# A nanobody against the C-terminal domain of a bacterial transcriptional regulator

The starting nanobody sat against a largely helical face of its target, the C-terminal domain of a bacterial transcriptional regulatory protein. All structures and binding outcomes here were predicted by computation, and none was measured.

Target: MNYSVDYQPEPEISINDLIICPCYRSVYLSDQHVSLTTKEFDLLYFLARHPGWALTKEQIYEAVWGEDSFGSCHTVENTIYRLRKKIEKNASSPEFIHTLIGYGYKFVAA

Starting binder: DVQLVESGGGLVQAGGSLRLSCAASGFTFSKYFMYWGRQAPGKGREWVSGISSDGDNTAYASSVKGRFTISRDNAKNTLYLQMNNLKPEDTALYYCVKPTRGYYGVSNSNSEYLYWGQGTQVTVSS

Predicted complex (target, then binder):
């Protein structure tokens, strides 16, 4: 679909020093390439396209893994854990992906 | 088969209101984020609004923020768009949009598609 600059199915996202390039499935942090697995990329991009949304683990799982999977919220937690180690300067005090205790996760827009 | 059937469009004077509905079938509606898009005459399609699967999160294009309200009824498999204070520039064919793999699914094999309904025409006269 290619109808409008304002409605891009897969726009590039840039937040501070994090750049997410869907065309090449590439992520850069402080101009350094970050190697992500397919699901790590999909999860990151999904969250970053919904900045500020408080999303449950179930919502994230179904969005990223889809109908043809039988995984659980542990899959989301494990993938978030690995992703934070790669894109957060301090995974224990994340800048981009915040935990909402008892609920899920939120991606910070700023 | 995924089916999205929009209704509620029509001719309305500027400042008026319309409520669009989208009847969804062929998938588990309550598990998907849903969106409204529109296409004005001679222009490309543009995103209008989005809503999370449980309805707790919404977002709007700047051109409609404060005038349009997206909502959903998961028991009726129906998506809504309440449009108030309509302007001539809102004239467009409005589409209900279902993403593959939970909205903004990144194409892993170029098989990812957005499903669009046939649309409902909204015409705002001055």

Numbering runs sequentially along each chain, without an antibody scheme. In the binder's CDR1, Phe33 lay against target Phe46, His50, Trp53 and Leu55. CDR2 packed around target Trp53, while its Ser53 and Asp54 hydrogen-bonded to target Gln59. CDR3 reached target Arg25, Arg49, His50 and Asp68. Each variant was made from, and compared with, the best design so far, called the parent.

## p.Arg101Phe and p.Ser107Lys

In CDR3, Arg101 formed a salt bridge with target Asp68, and Ser107 grazed target Glu10 and Arg25. The calculation strongly disfavored this pair of mutations. No reliable pose emerged. Phenylalanine cannot form a salt bridge, but either change could have been responsible.

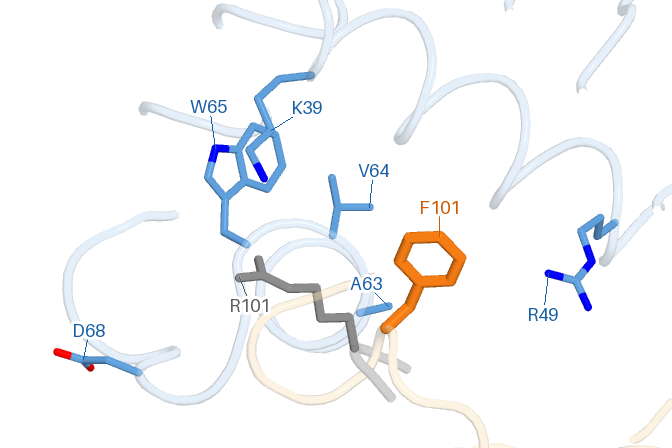
Binder p.Arg101Phe near target Trp65 and Asp68, with the old side chain gray, the new one orange and target residues blue. In every panel, a dashed line is a polar contact in that particular model; the text goes by what most predictions agree on, which may be fewer bonds.

## p.Phe33Arg

Phe33 of CDR1 rested on target Phe46, His50, Trp53 and Leu55. With arginine there, the variant ranked far lower and could not be placed with confidence. This largely nonpolar patch probably accommodated a flat ring much better than a flexible, charged chain.

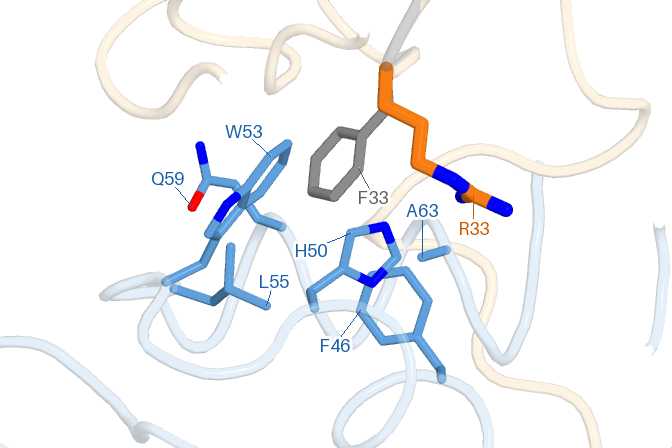
Binder p.Phe33Arg, overlaid on the parent's pose, among target Phe46, His50, Trp53 and Leu55.

## p.Tyr35Phe and p.Arg101Lys

Tyr35 of CDR1 hydrogen-bonded to target His50, and binder Arg101 paired with target Asp68. The variant was greatly inferior by the score. Its binding mode was uncertain. Lysine preserved the charge while phenylalanine removed a hydroxyl, making the hydrogen bond a plausible but unproven cause.

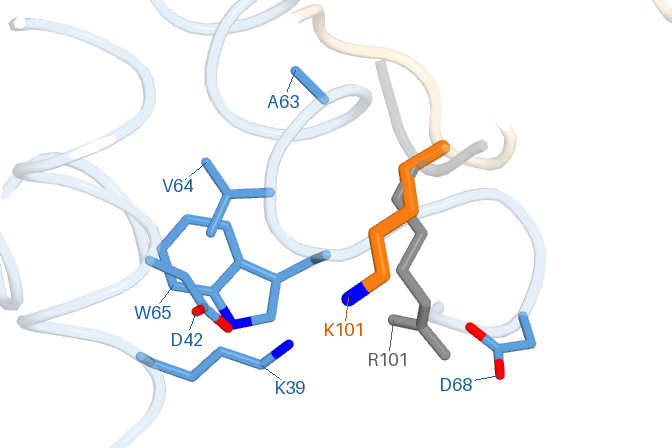
Binder p.Arg101Lys, overlaid on the parent's pose, near target Asp42, Trp65 and Asp68.

## p.Ser107Gln

Ser107 of CDR3 only brushed target Glu10 and Arg25. Glutamine left the ranking essentially unchanged, and the parent was retained. The new residue found no stable partner. Binder Arg101 also lost its salt bridge to target Asp68, suggesting that this pairing was dispensable.

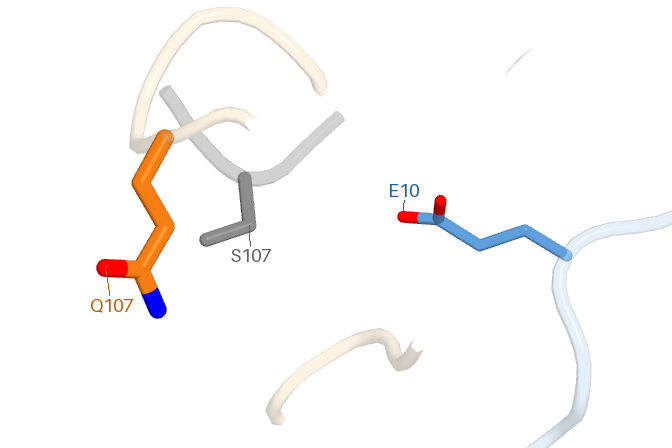
Binder p.Ser107Gln beside target Glu10.

## p.Pro99Tyr and p.Leu114Asp

In CDR3, Pro99 had no lasting target contact, and Leu114 skimmed target Met1, Tyr7 and Pro9. This variant ranked higher and became the parent. In a shifted pose, Tyr99 packed against target Phe46, Arg49 and Ala63, while Asp114 formed a salt bridge with the same arginine. Binder Arg101 left target Asp68 for Val64 and Trp65. An aromatic ring and a complementary charge plausibly suited this region, although their contributions were not separated.

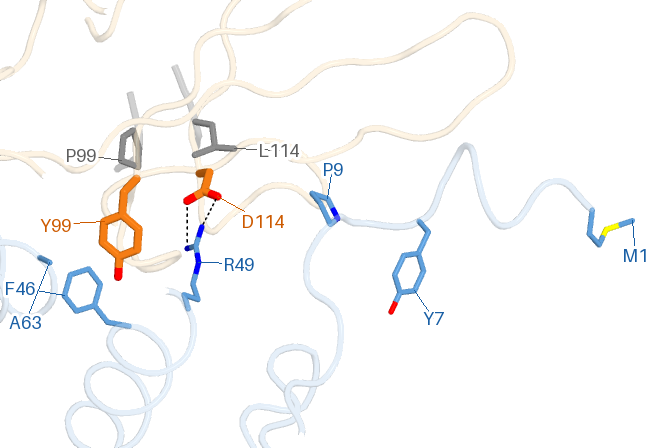
Binder p.Pro99Tyr and p.Leu114Asp with target Tyr7, Phe46, Arg49 and Ala63.

## p.Asn57Leu and p.Asp114Glu

Asn57 of CDR2 lay on target Trp53 and hydrogen-bonded to the backbone of target Ala54; binder Asp114 paired with target Arg49. The two mutations ranked much worse, yielding no dependable pose. Leucine's side chain cannot hydrogen-bond, and the longer glutamate may have misplaced the charge.

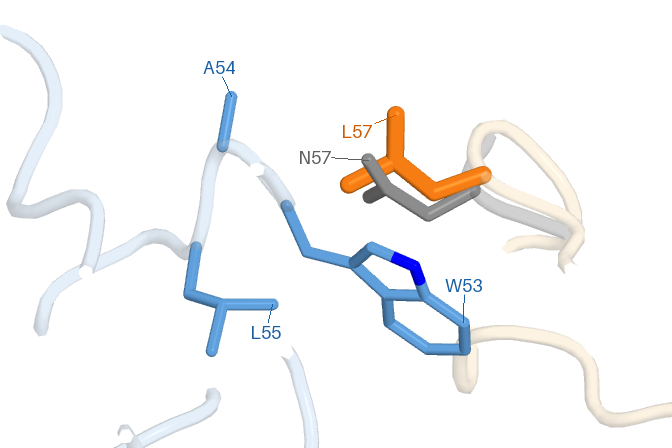
Binder p.Asn57Leu, overlaid on the parent's pose, beside target Trp53, Ala54 and Leu55.

## p.Val106Pro and p.Ser111Asn

Neither Val106 nor Ser111, both in CDR3, touched the target consistently. The calculation favored the variant, and both mutations were carried forward. The pose shifted, yet neither new residue engaged the target, so contacts did not explain the gain. Proline may have restricted the loop to a more suitable shape.

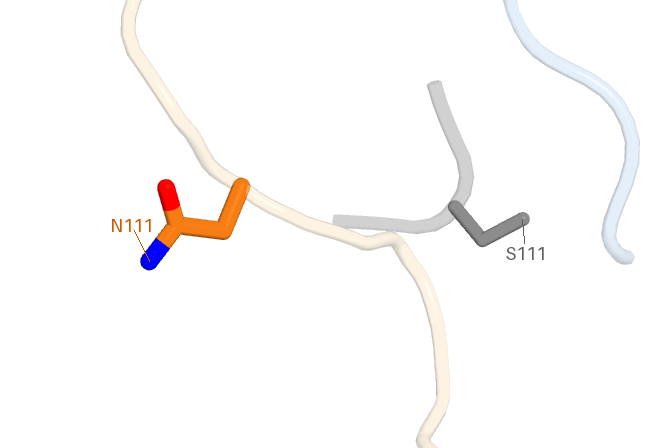
Binder p.Ser111Asn, with the parent overlaid on the variant's pose and no target residue close enough to show.

## p.Phe33Ile and p.Asp114Ser

Binder Phe33 now touched target Gln59 as well as its original partners, and binder Asp114 still paired with target Arg49. This combination ranked far lower. Ile33 reached only target Phe46 and Trp53, and Ser114 made no steady contact. As the pose moved, binder Tyr99 lost its packing on target Arg49 and a hydrogen bond to the target Ala63 backbone. Reduced nonpolar coverage and the missing charge could both have contributed.

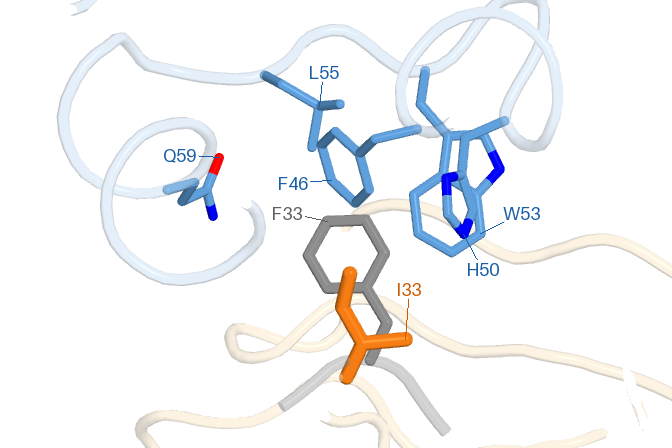
Binder p.Phe33Ile among target Phe46, His50, Trp53, Leu55 and Gln59.

## p.Tyr113Trp

Tyr113 of CDR3 made only glancing contact with target Glu10. Tryptophan was heavily disfavored by the calculation. It packed on target Tyr7, but the binder shifted, separating its Phe33 from target Gln59 and breaking its Tyr99 hydrogen bond to target Ala63. The larger ring apparently gained a peripheral contact at the expense of central ones.

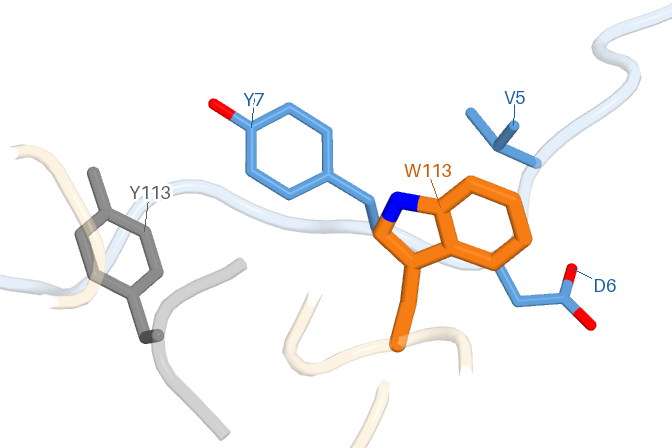
Binder p.Tyr113Trp near target Val5, Asp6 and Tyr7, with the parent overlaid on the variant's pose.

## p.Phe33Asn and p.Tyr104Phe

Binder Phe33 covered the patch around target Phe46 and Trp53, whereas Tyr104 of CDR3 scarcely met target Arg25. By the score, the variant was far inferior. No convincing pose was found. Small, polar asparagine probably suited the patch poorly, though the second mutation could also have mattered.

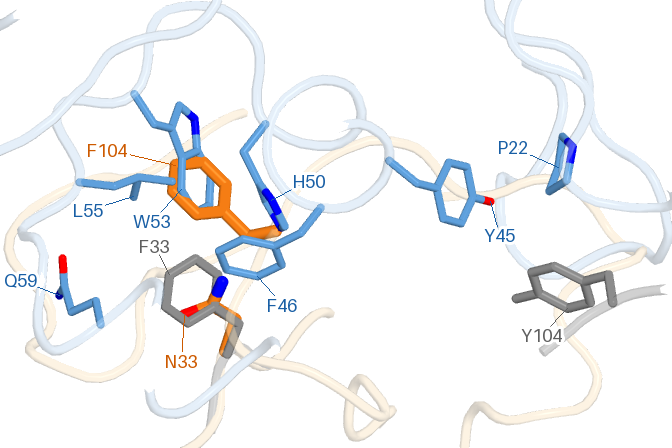
Binder p.Phe33Asn and p.Tyr104Phe, overlaid on the parent's pose, with target Pro22, Phe46, His50 and Trp53.

## p.Glu112Gly

Glu112 of CDR3 had no regular partner on the target. The glycine variant ranked about level with the parent and was not adopted. The pose shifted, but glycine likewise made no steady contact, suggesting that this side chain contributed little.

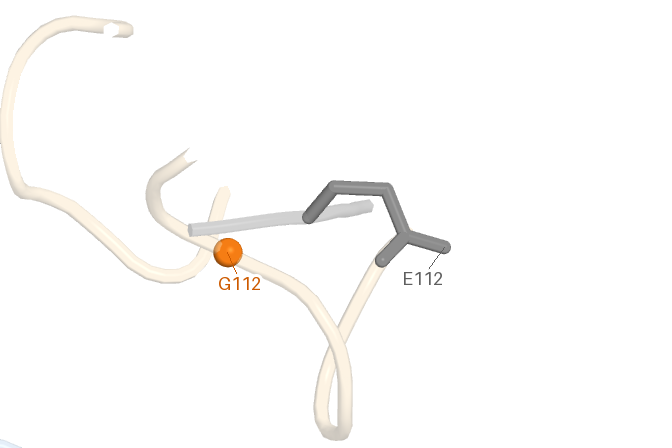
Binder p.Glu112Gly, with no target residue near enough to draw.

## p.Tyr103Phe

Tyr103 of CDR3 leaned on target Arg25. Removing its hydroxyl made the design rank worse. Phe103 had no persistent contact, and in the altered pose binder Tyr99 lost its hydrogen bond to target Ala63. The hydroxyl may have helped position the loop.

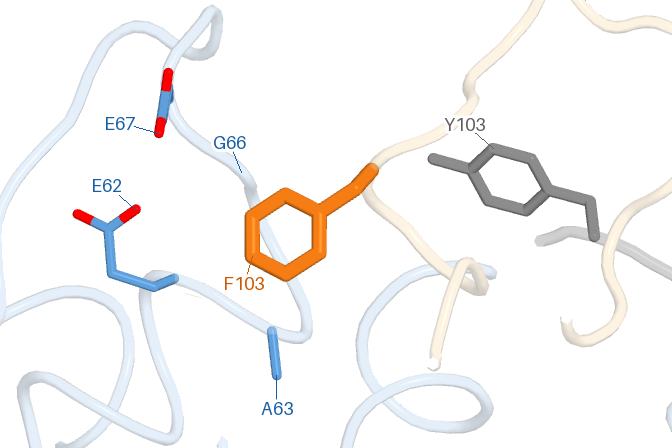
Binder p.Tyr103Phe near target Glu62, Ala63, Gly66 and Glu67, with the parent overlaid on the variant's pose.

## p.Tyr32Thr

Tyr32 of CDR1, initially hydrogen-bonded to target Glu67, by now only grazed it. The threonine variant was superior by the score and became the parent. Thr32 made no stable target contact, leaving the gain unexplained; shedding a bulky, little-used ring may have helped CDR1 settle.

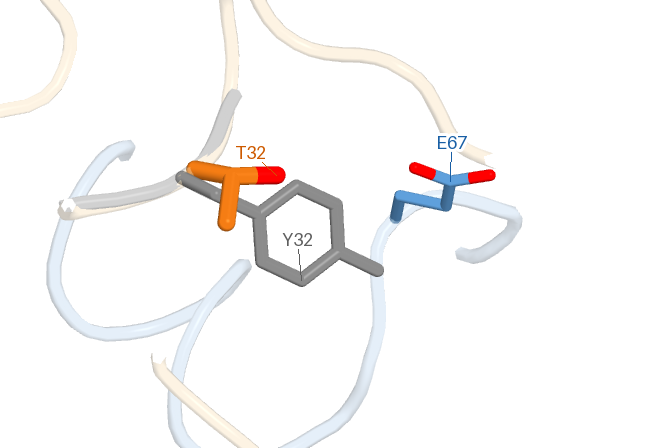
Binder p.Tyr32Thr beside target Glu67.

## p.Thr28Val and p.Ser52Val

Thr28 of CDR1 hydrogen-bonded to target Glu67, and Ser52 of CDR2 sat against target Trp53. The double mutation ranked much lower. Val28 lost its partner, while Val52 touched target Trp53 and Gln59. In the shifted pose, binder Ser53 lost its hydrogen bond to target Gln59, and binder Asn57 traded packing on target Trp53 for a hydrogen bond to target Tyr103. Crowding in CDR2 and the missing Thr28 hydroxyl were both plausible causes.

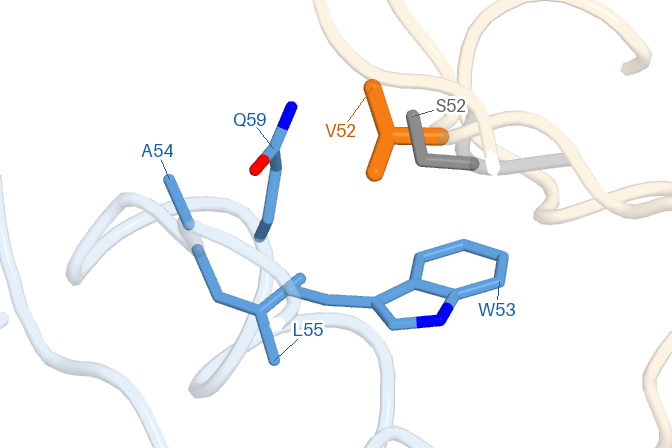
Binder p.Ser52Val near target Trp53, Ala54, Leu55 and Gln59.

## p.Arg101Trp and p.Tyr113Ile

Binder Arg101 lay along target Ala63, Val64, Trp65 and Gly66, and binder Tyr113 now packed on target Tyr7 and Glu10. The calculation disfavored these mutations. The pose changed, with Trp101 no longer reaching target Ala63 and Ile113 touching only target Tyr7. Either loss of packing might have accounted for the decline.

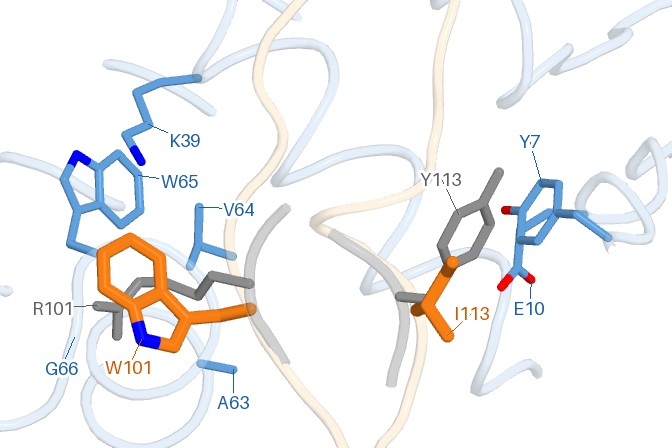
Binder p.Arg101Trp and p.Tyr113Ile with target Tyr7, Glu10, Val64, Trp65 and Gly66.

## p.Ser52Ile and p.Asn111Met

Binder Ser52 abutted target Trp53, while binder Asn111 had no steady partner. The variant ranked far worse. Met111 stayed unengaged, and Ile52 contacted target Trp53, Leu55 and Gln59. Binder Phe33 and Ser53 both lost their hold on that glutamine. As with valine, a branched side chain at position 52 seemed to displace useful contacts, although neither substitution was tested alone.

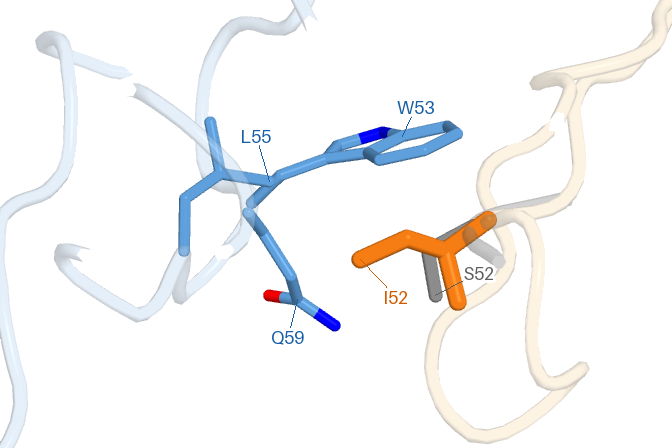
Binder p.Ser52Ile near target Trp53, Leu55 and Gln59.

## The resulting design

The best design carried p.Tyr32Thr, p.Pro99Tyr, p.Val106Pro, p.Ser111Asn and p.Leu114Asp. It ranked far higher than the start, with a confidently predicted interface.

Final binder: DVQLVESGGGLVQAGGSLRLSCAASGFTFSKTFMYWGRQAPGKGREWVSGISSDGDNTAYASSVKGRFTISRDNAKNTLYLQMNNLKPEDTALYYCVKYTRGYYGPSNSNNEYDYWGQGTQVTVSS

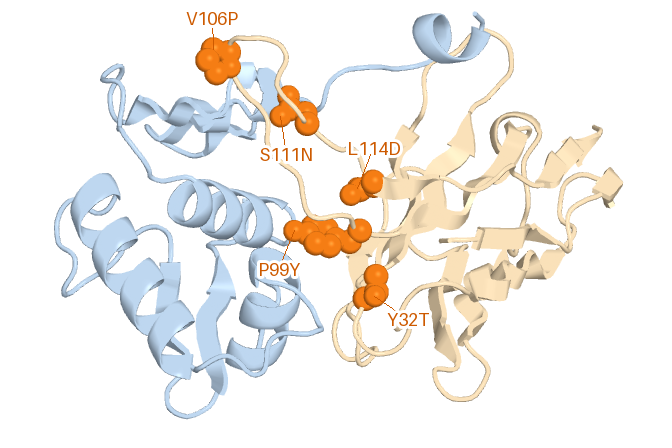
The final complex, with the target pale blue, the binder pale orange and side chains that differ from the start as orange spheres.

## What the target asks of a binder

The predictions favored phenylalanine at binder position 33, spanning target Phe46, His50, Trp53 and Leu55. They also favored Tyr99 together with Asp114, a ring and a short acidic side chain converging on target Arg49. The best design kept small or polar CDR2 residues at 52, 53, 54 and 57 around target Trp53 and Gln59, and hydroxyls at 28 and 35 for target Glu67 and His50. Its Arg101 and tyrosines at 103 and 113 extended the packing.

On the computed evidence, the changes to avoid were arginine at binder position 33, tryptophan at 113 and phenylalanine at 103. Paired mutations also cautioned against isoleucine or asparagine at 33 and branched bulk at 52. Positions without steady target contact still deserved attention, since threonine at 32 and the Pro106 and Asn111 pair each improved predicted binding.